# A minibinder on the strand edge of a HicB-like antitoxin

The surface the binder covered was the edge of a β-sheet, with a partly hydrophobic face on one side, a helix on the other and an acidic cluster at one end. It belonged to our target, a HicB-like antitoxin domain-containing protein from a toxin-antitoxin system.

Target sequence: MRLIYPACFYPSEDGYTVVFPDLPGCVTEGDTLPEAMDMAIDAASGWLLSEVEENKQLPKATNIKNVIPNEYENGFVSLIGVDLDEYSQKHGNKAVKKTLTIPAWLNTIAEENNVNFSQVLQSALKDQLGI

Starting binder, 80 residues: QKLKKLTQKELIDLIRKMRKARKPRGARHVRIRIRIKMSKNNFNPRLYPSAEDGDGDESEEEEELEAEMRRMIEELLYAQ

The predicted pose of the binder on its target:
């Protein structure tokens, strides 16, 4: 799924700040314009993927002609293209395999009690990370 | 304590402040991207700051910078 959103770029003495008027809270930066472009694609991709994973409707893109980059001096607008399917393959909620070792006595008890190792691991990780 | 909705100007100011904090630490490789996640239960935005992945070797100065960036985000989000 390919998406396009306008982004406002604000130059400073040592780089660029990038914000997306249609993506609330999506902001990034770069030291050079090429870097700021790469960071903008990544930031928008992550923002949009998070919305898709939460089953939210994605915002409609504002026509670039209607975007006014006036939060700071010398602002300008560019279109940012996102390949959300490509980004999702690398950063999405897809399951990955992890090879782990546990003590044999613990494994025997867990198997005897029909423990779902994946579910237990996910719950423990979420608890440790506060999610 | 109540999360506040951030404006574009506040986000730009936050980024510029973080870039200023990064410069004297010599942490140019640390990239800043912020994505607000709104909670459906209260509509308060949350920021998810992340540094760009490095070569896997983190310095004490990088850890201090990330902690300072988190404090800046929390102060902005919970300002009352």
């Amino acid at each position: 799924m390919r998406l396009i959103y306008p982004a406002c770029f604000y130059p400073s003495e040592d780089g660029y700040t990038v914000v997306f008027p249609d993506l609330p809270g999506c902001v990034t930066e770069g030291d050079t314009l090429p870097e700021a472009m790469d960071m903008a694609i990544d930031a928008a991709s992550g923002w949009l993927l998070s919305e898709v994973e939460e089953n939210k409707q994605l915002p409609k893109a504002t026509n670039i002609k209607n975007v006014i980059p006036n939060e700071y001096e010398n602002g300008f607008v560019s279109l940012i293209g996102v390949d959300l399917d490509e980004y999702s393959q690398k950063h999405g909620n897809k399951a990955v395999k992890k090879t782990l070792t546990i003590p044999a006595w613990l494994n025997t008890i867990a198997e005897e009690n029909n423990v779902n190792f994946s579910q237990v691991l996910q719950s423990a990780l979420k608890d440790q990370l506060g999610i | 304590q109540k999360l506040k909705k951030l404006t574009q100007k506040e986000l730009i100011d936050l980024i510029r402040k973080m870039r200023k904090a990064r410069k004297p630490r010599g942490a140019r490789h640390v990239r800043i991207r912020i994505r607000i996640k709104m909670s459906k239960n209260n509509f308060n935005p949350r920021l998810y700051p992340s540094a760009e992945d490095g070569d896997g070797d983190e310095s004490e100065e990088e850890e201090e910078l990330e902690a300072e960036m988190r404090r800046m985000i929390e102060e902005l989000l919970y300002a009352q």

The binder's first strand paired with the target's edge from G25 to E29, and its first helix lay across the sheet, from the target's Y72 to the acidic D14, E29 and D31. Each mutant was made by swapping binder residues in the best design so far, which we will call the template. Every structure and outcome here came from a model's prediction, and none from an experiment.

## 1. L11F and R22E

With L11F and R22E in the first helix, predicted affinity fell sharply. L11 had rested on the target's G25 and V27, and R22 had formed salt bridges with its E29 and D31. The mutant could not be placed reliably. Glutamate probably turned attraction into repulsion, though the bulkier phenylalanine may also have fitted badly.

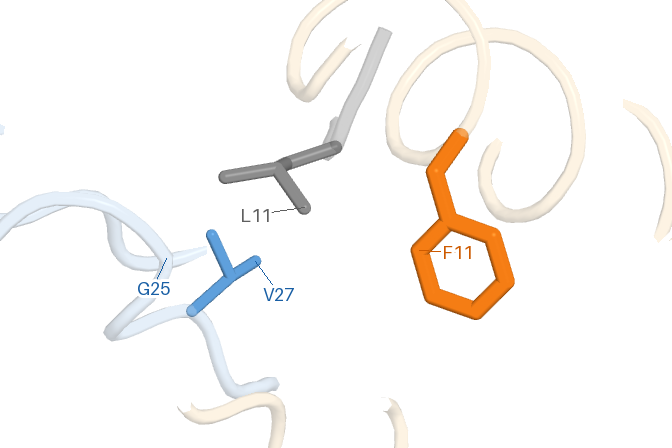
L11F beside target G25 and V27, with the old side chain gray, the new one orange and target residues blue. Dashes in these pictures mark polar contacts in a single prediction; the text follows the consensus of the predictions, so the two can differ.

## 2. R33I and I34L

The first-strand swaps R33I and I34L gave a better predicted binder. R33 had touched the target's D42 and A43, forming a salt bridge with the aspartate. Isoleucine gave up the bridge but kept the packing and added target M39, a suitable hydrophobic partner. L34 preserved the backbone pairing and packing with target V27. Either swap could have supplied the gain, and this mutant became the template.

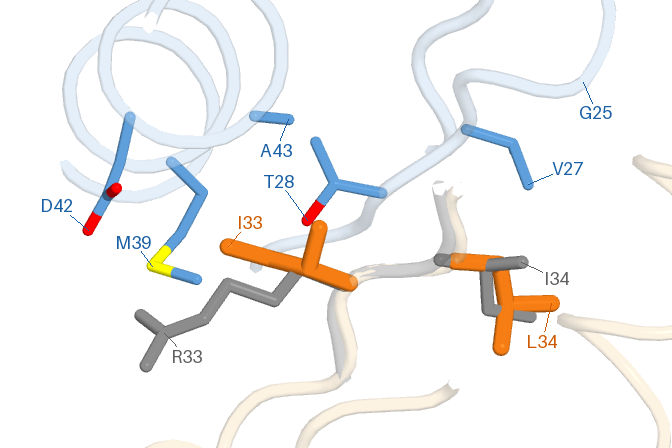
R33I and I34L with target V27, M39, D42 and A43.

## 3. Q8E and S50R

The predicted effect of Q8E with S50R was strongly negative. Q8, in the first helix, had lain against the target's V19 and E71, whereas the binder's S50, in the second strand, had no regular partner. No dependable binding arrangement emerged. A new negative charge near target E71 was a plausible cause.

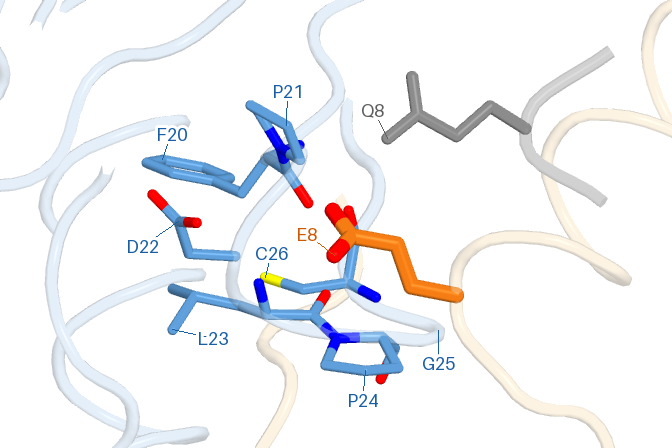
Q8E, laid onto the earlier pose, near target F20, P21 and D22.

## 4. R19H and I32K

Combining R19H with I32K produced a far poorer predicted binder. From the helix, R19 had made salt bridges to the target's D14, E29 and D31, while I32 on the strand had packed against that same E29. The model could no longer settle on a complex. Histidine, shorter and mostly neutral, probably could not span the acidic cluster, and lysine may have weakened the strand's packing.

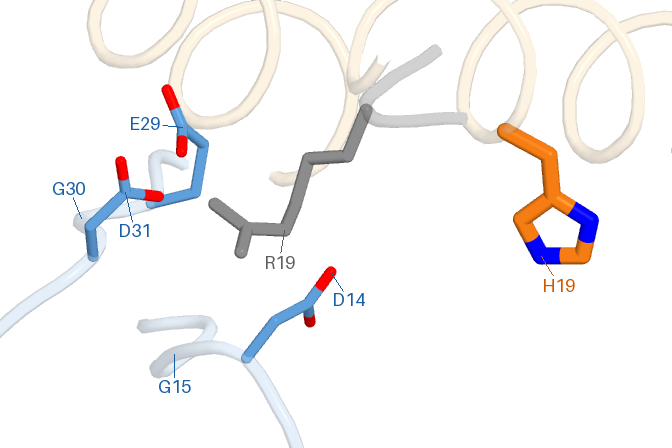
R19H, overlaid on the earlier pose, with target D14, E29 and D31.

## 5. Q8E, S50R and A51P

Q8E and S50R returned with the loop swap A51P, and predicted affinity dropped far below the template's. Of the original residues, only Q8 had steadily touched the target, at V19 and E71. The binder's position was again uncertain. Proline did not rescue the pair, but we learned little about its own effect.

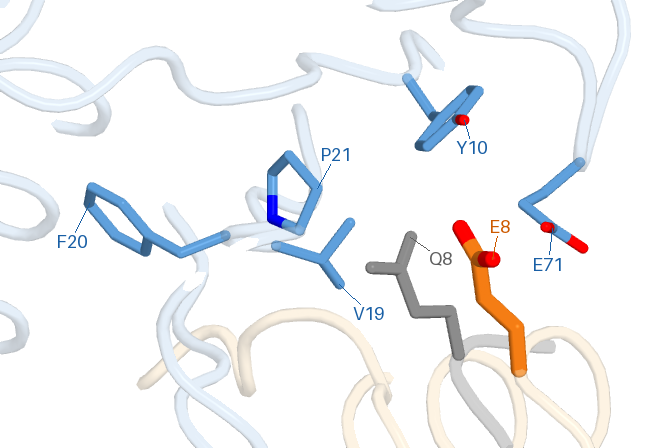
Q8E, set on the earlier pose, with target V19, P21 and E71.

## 6. K9Q, D13K, I32M and K37Q

Together, K9Q, D13K, I32M and K37Q were predicted to be very harmful. K9 and D13 had hydrogen-bonded to the target's Y72, and I32 had sat against its E29. Farther along the strand, K37 had engaged target W47, S50 and E51. Neutral glutamine could not replace the salt bridge to E51, but without a trustworthy complex, that remained one possible cause among several.

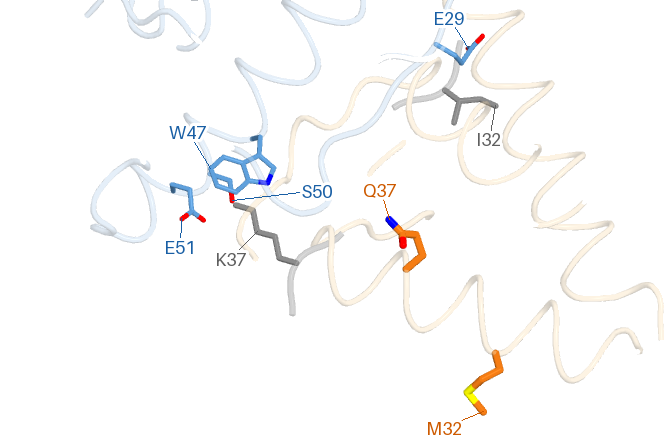
K37Q and I32M, laid onto the earlier pose, with target E29, W47, S50 and E51.

## 7. K9R, L11Y, I15K and R46K

The mutant carrying K9R, L11Y, I15K and R46K was a much poorer predicted binder. L11 and I15 had covered the sheet around the target's V27, K9 had met its Y72, and R46 had only grazed its Y87. The new placement was unreliable. A charge and a large polar ring on the helix's hydrophobic face seemed likelier causes than the exchanges between lysine and arginine.

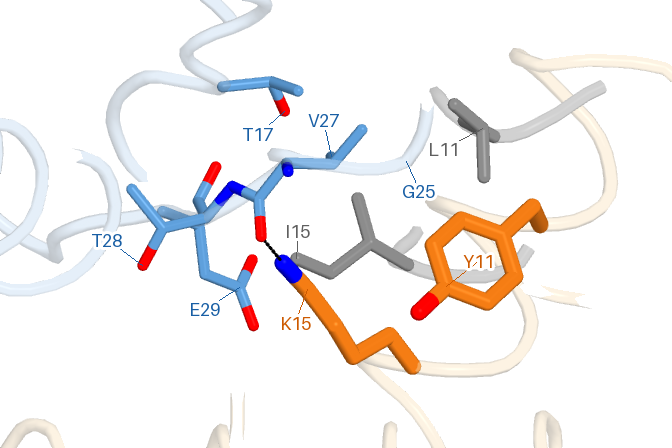
I15K and L11Y with target T17, G25, V27, T28 and E29.

## 8. Q8K, L11E, D13H and K23M

After Q8K, L11E, D13H and K23M, all in the first helix, predicted affinity fell steeply. No convincing complex formed in the model. L11E put a carboxylate where leucine had covered the target's G25 and V27, probably a costly place to bury charge. K23M also removed the charge that had paired with target D14, so the blame could have been shared.

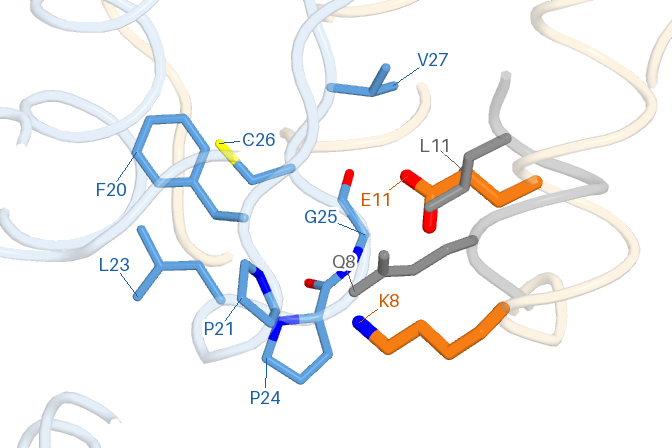
Q8K and L11E, overlaid on the earlier pose, near target P21, G25 and V27.

## 9. K9E and N42S

K9E and N42S had a large negative predicted effect. K9 had both leaned on and hydrogen-bonded to the target's Y72, while N42 in the second strand had no lasting contact. The mutant's binding mode was unresolved. Glutamate may have lost the tyrosine interaction and been repelled by the neighbouring target residue E71.

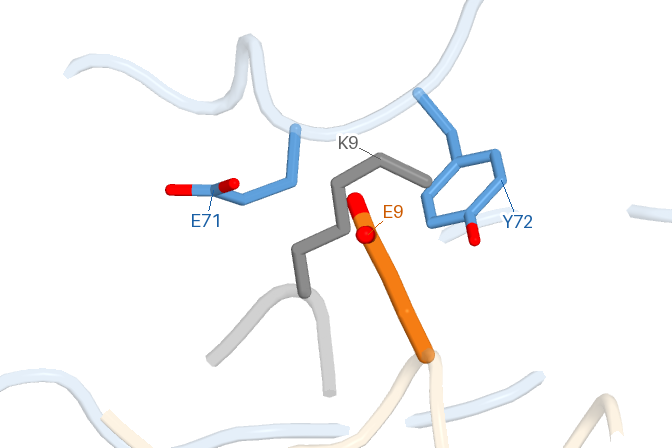
K9E, set on the earlier pose, beside target E71 and Y72.

## 10. R31T and I33F

Swapping in R31T and I33F on the first strand made a far poorer predicted binder. R31 had paired with the target's E29, D31 and E35, and I33 had nestled against its M39, D42 and A43. The model found no secure fit. Threonine lacked the charge for those salt bridges, and phenylalanine may have crowded the target's helix.

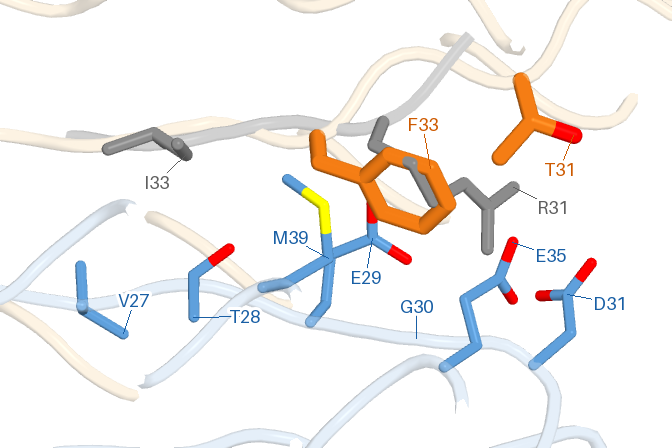
R31T and I33F, laid onto the earlier pose, with target E29, D31, E35 and M39.

## 11. L11I, I12F, R22N and E63Q

As a group, L11I, I12F, R22N and E63Q were predicted to be highly harmful. I12 had been tucked among the target's Y10, T17, V19, E71 and Y72, where an aromatic ring might not fit. R22N removed a charge facing the acidic cluster, and L11I changed the branching over target V27. E63, in the second helix, had no steady partner. The resulting complex was too uncertain to separate these effects.

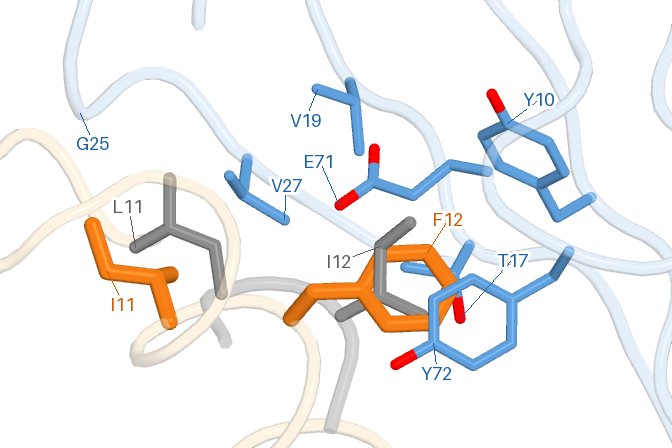
I12F and L11I with target Y10, T17, V19, V27 and Y72.

## 12. I15L, R22Q, R35K and R46L

With I15L, R22Q, R35K and R46L, predicted affinity fell a long way. I15 had packed on the target's sheet, and R35 had reached its helix at D42, A43, G46 and W47. The mutant could not be docked with confidence. As in mutants 1 and 11, R22 was gone, which suggested that its salt bridges mattered, although each time other swaps came along.

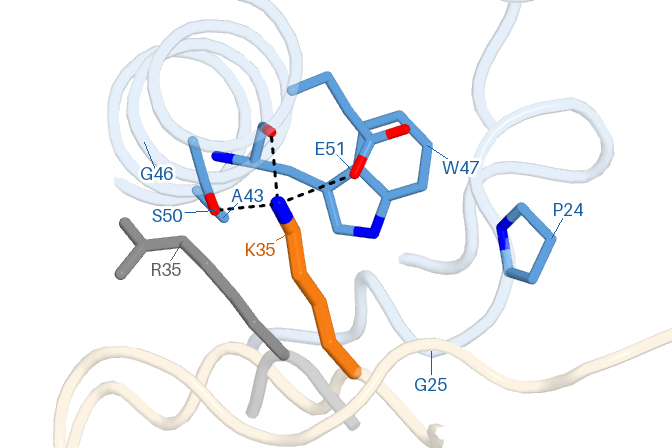
R35K with target A43, G46, W47, S50 and E51.

## 13. I15M, R35V and P49L

I15M, R35V and P49L came next, and predicted affinity rose. Flexible, hydrophobic M15 kept isoleucine's contacts with the target's T17, V27, T28 and E29. V35 gave up arginine's bonds to target D42 and A43 and packed only against W47, while L49, like the proline before it, made no steady contact.

The contacts alone did not explain the gain. Valine suits β-strands and proline disrupts them, so the binder's own strands may have become more regular. All three swaps entered the template.

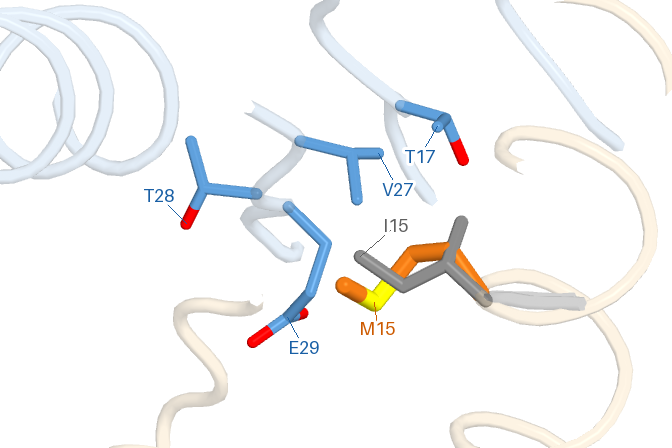
I15M with target T17, V27, T28 and E29.

## 14. Q8E, L11S, R22E and I32V

The predicted effect of Q8E, L11S, R22E and I32V was severely negative. Q8 had contacted the target's V19 and F20, L11 its G25 and V27, and R22 and I32 its E29. No reliable pose remained. Serine probably left a hydrophobic patch poorly covered, while glutamate at position 22 would have faced like charges.

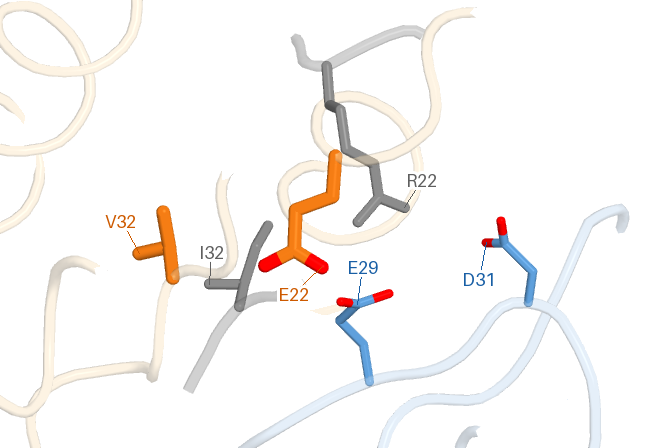
I32V and R22E, overlaid on the earlier pose, with target E29 and D31.

## 15. I33K and P45V

The pair I33K and P45V was predicted to be helpful. K33 lost isoleucine's contact with the target's M39, stayed against D42 and A43, and restored a salt bridge to D42. Neither residue at binder position 45 steadily touched the target. The benefit could have come from the charge pair or from removing another second-strand proline, and both swaps were carried forward.

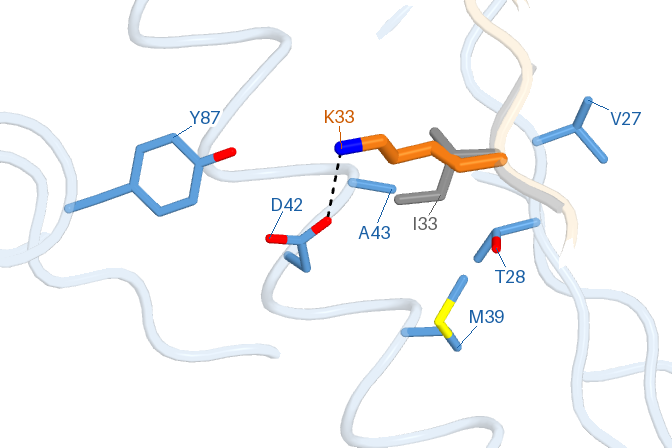
I33K with target M39, D42 and A43.

## 16. R19E and K33A

R19E with K33A yielded a much poorer predicted binder. Where R19 had formed salt bridges with the target's E29 and D31, glutamate now brought its negative charge close to them. A33 merely brushed the target and could not bridge to its D42. The binder's I32 also lost its hold on target E29. Repulsion and reduced packing probably both contributed.

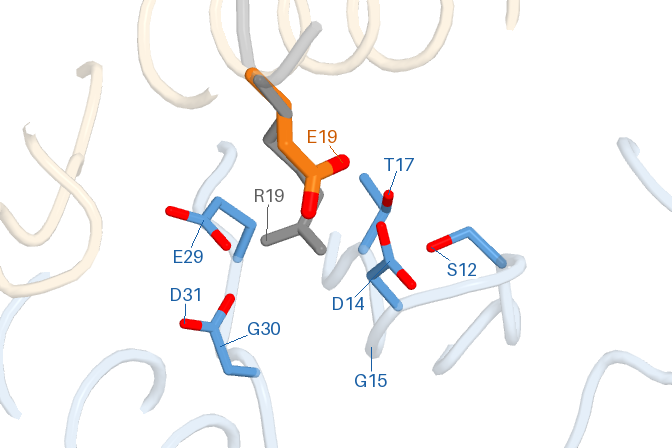
R19E with target D14, E29, G30 and D31.

## 17. R22H and K37L

When R22H and K37L were introduced, predicted affinity fell heavily. H22 made no persistent contact in place of arginine's salt bridges to the target's E29 and D31. L37 still lay against target W47, but lost lysine's hydrogen bonds to the W47 backbone and target S50, along with the salt bridge to E51. Hydrophobic contact apparently did not make up for the polar losses at these sites.

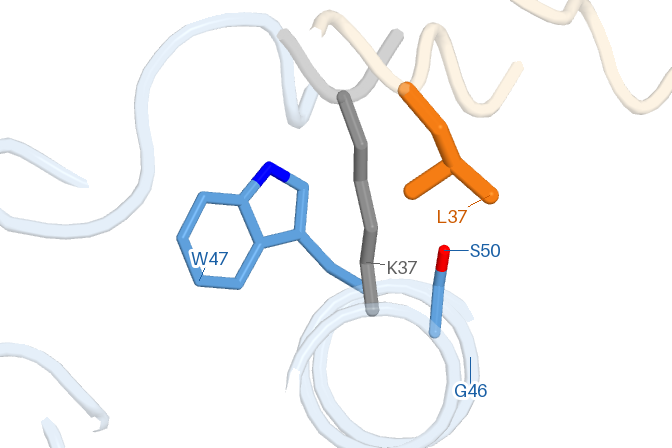
K37L, with the old binder laid onto the new pose, beside target G46, W47 and S50.

## 18. R16T, R31Y and V35D

R16T, R31Y and V35D were jointly predicted to be very harmful, and the binder shifted on the target. T16 lost arginine's contacts with the target's P11 backbone and Y72. Y31 touched target E35, but the salt bridges to E29, D31 and E35 were gone. D35 only skimmed target W47, where valine had packed. Any of these losses could have loosened the interface.

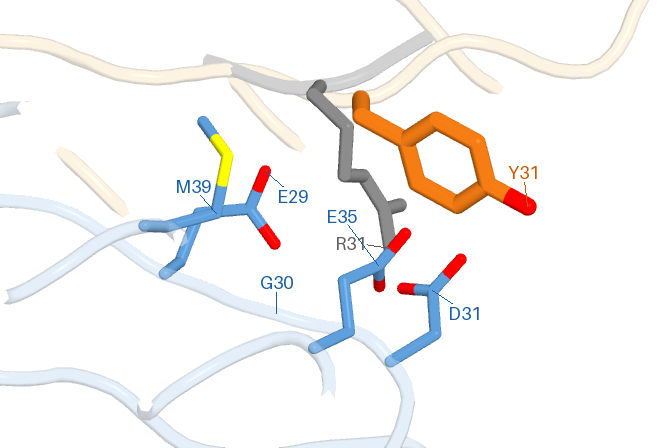
R31Y with target E29, D31, E35 and M39.

## 19. E10D, K33I, Y48I and S50R

The predicted effect of E10D, K33I, Y48I and S50R was positive, and all four were kept. I33 regained the target's M39 and surrendered the salt bridge to D42, which the binder's new R50 now supplied from the second strand. Binder positions 10 and 48 had no steady contact before or after.

Having both the packing and the charge pair may explain the gain, though no swap was isolated. Because S50R was tolerated here, Q8E looked the likelier problem in mutants 3 and 5, albeit on a different template.

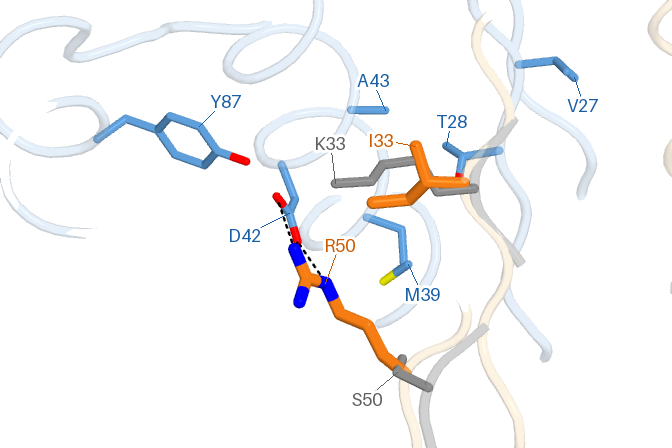
K33I and S50R with target M39, D42, A43 and Y87.

## What this target wanted

Mutant 19 was the best design overall and a far better predicted binder than the start. It carried E10D, I15M, R33I, I34L, R35V, P45V, Y48I, P49L and S50R.

Final sequence: QKLKKLTQKDLIDLMRKMRKARKPRGARHVRIILVIKMSKNNFNVRLILRAEDGDGDESEEEEELEAEMRRMIEELLYAQ

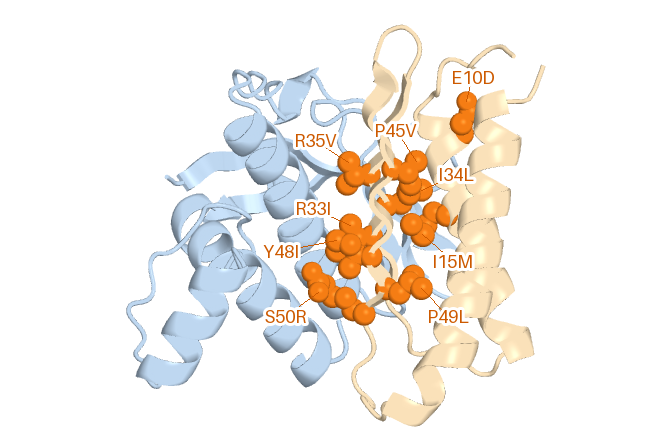
The whole final complex, with the target pale blue, the binder pale orange and side chains that differ from the start as orange spheres.

The predictions favored a binder strand whose backbone, at positions 32, 34 and 36, paired with the target's exposed edge. Branched hydrophobic residues suited position 33, against target M39, and position 35, against target W47. On the binder's helix, L11, I12 and M15 provided a nonaromatic, hydrophobic face over the sheet, while K9, D13 and R16 gathered around target Y72.

Around that core, the predictions favored long, positive side chains: R19, R22 and R31 for the target's E29 and D31, K37 for its E51, and a partner for its D42 at binder position 33 or 50. Replacing the second-strand prolines also accompanied gains.

They disfavored mutants that removed the positive charge at binder positions 19, 22, 31 or 37, put acids at 8 or 9, or placed polar or aromatic residues on the helix's hydrophobic face. Since every mutant combined swaps, these preferences remained inferences, but they pointed to a paired strand, close hydrophobic packing and a positive rim facing the target's acids.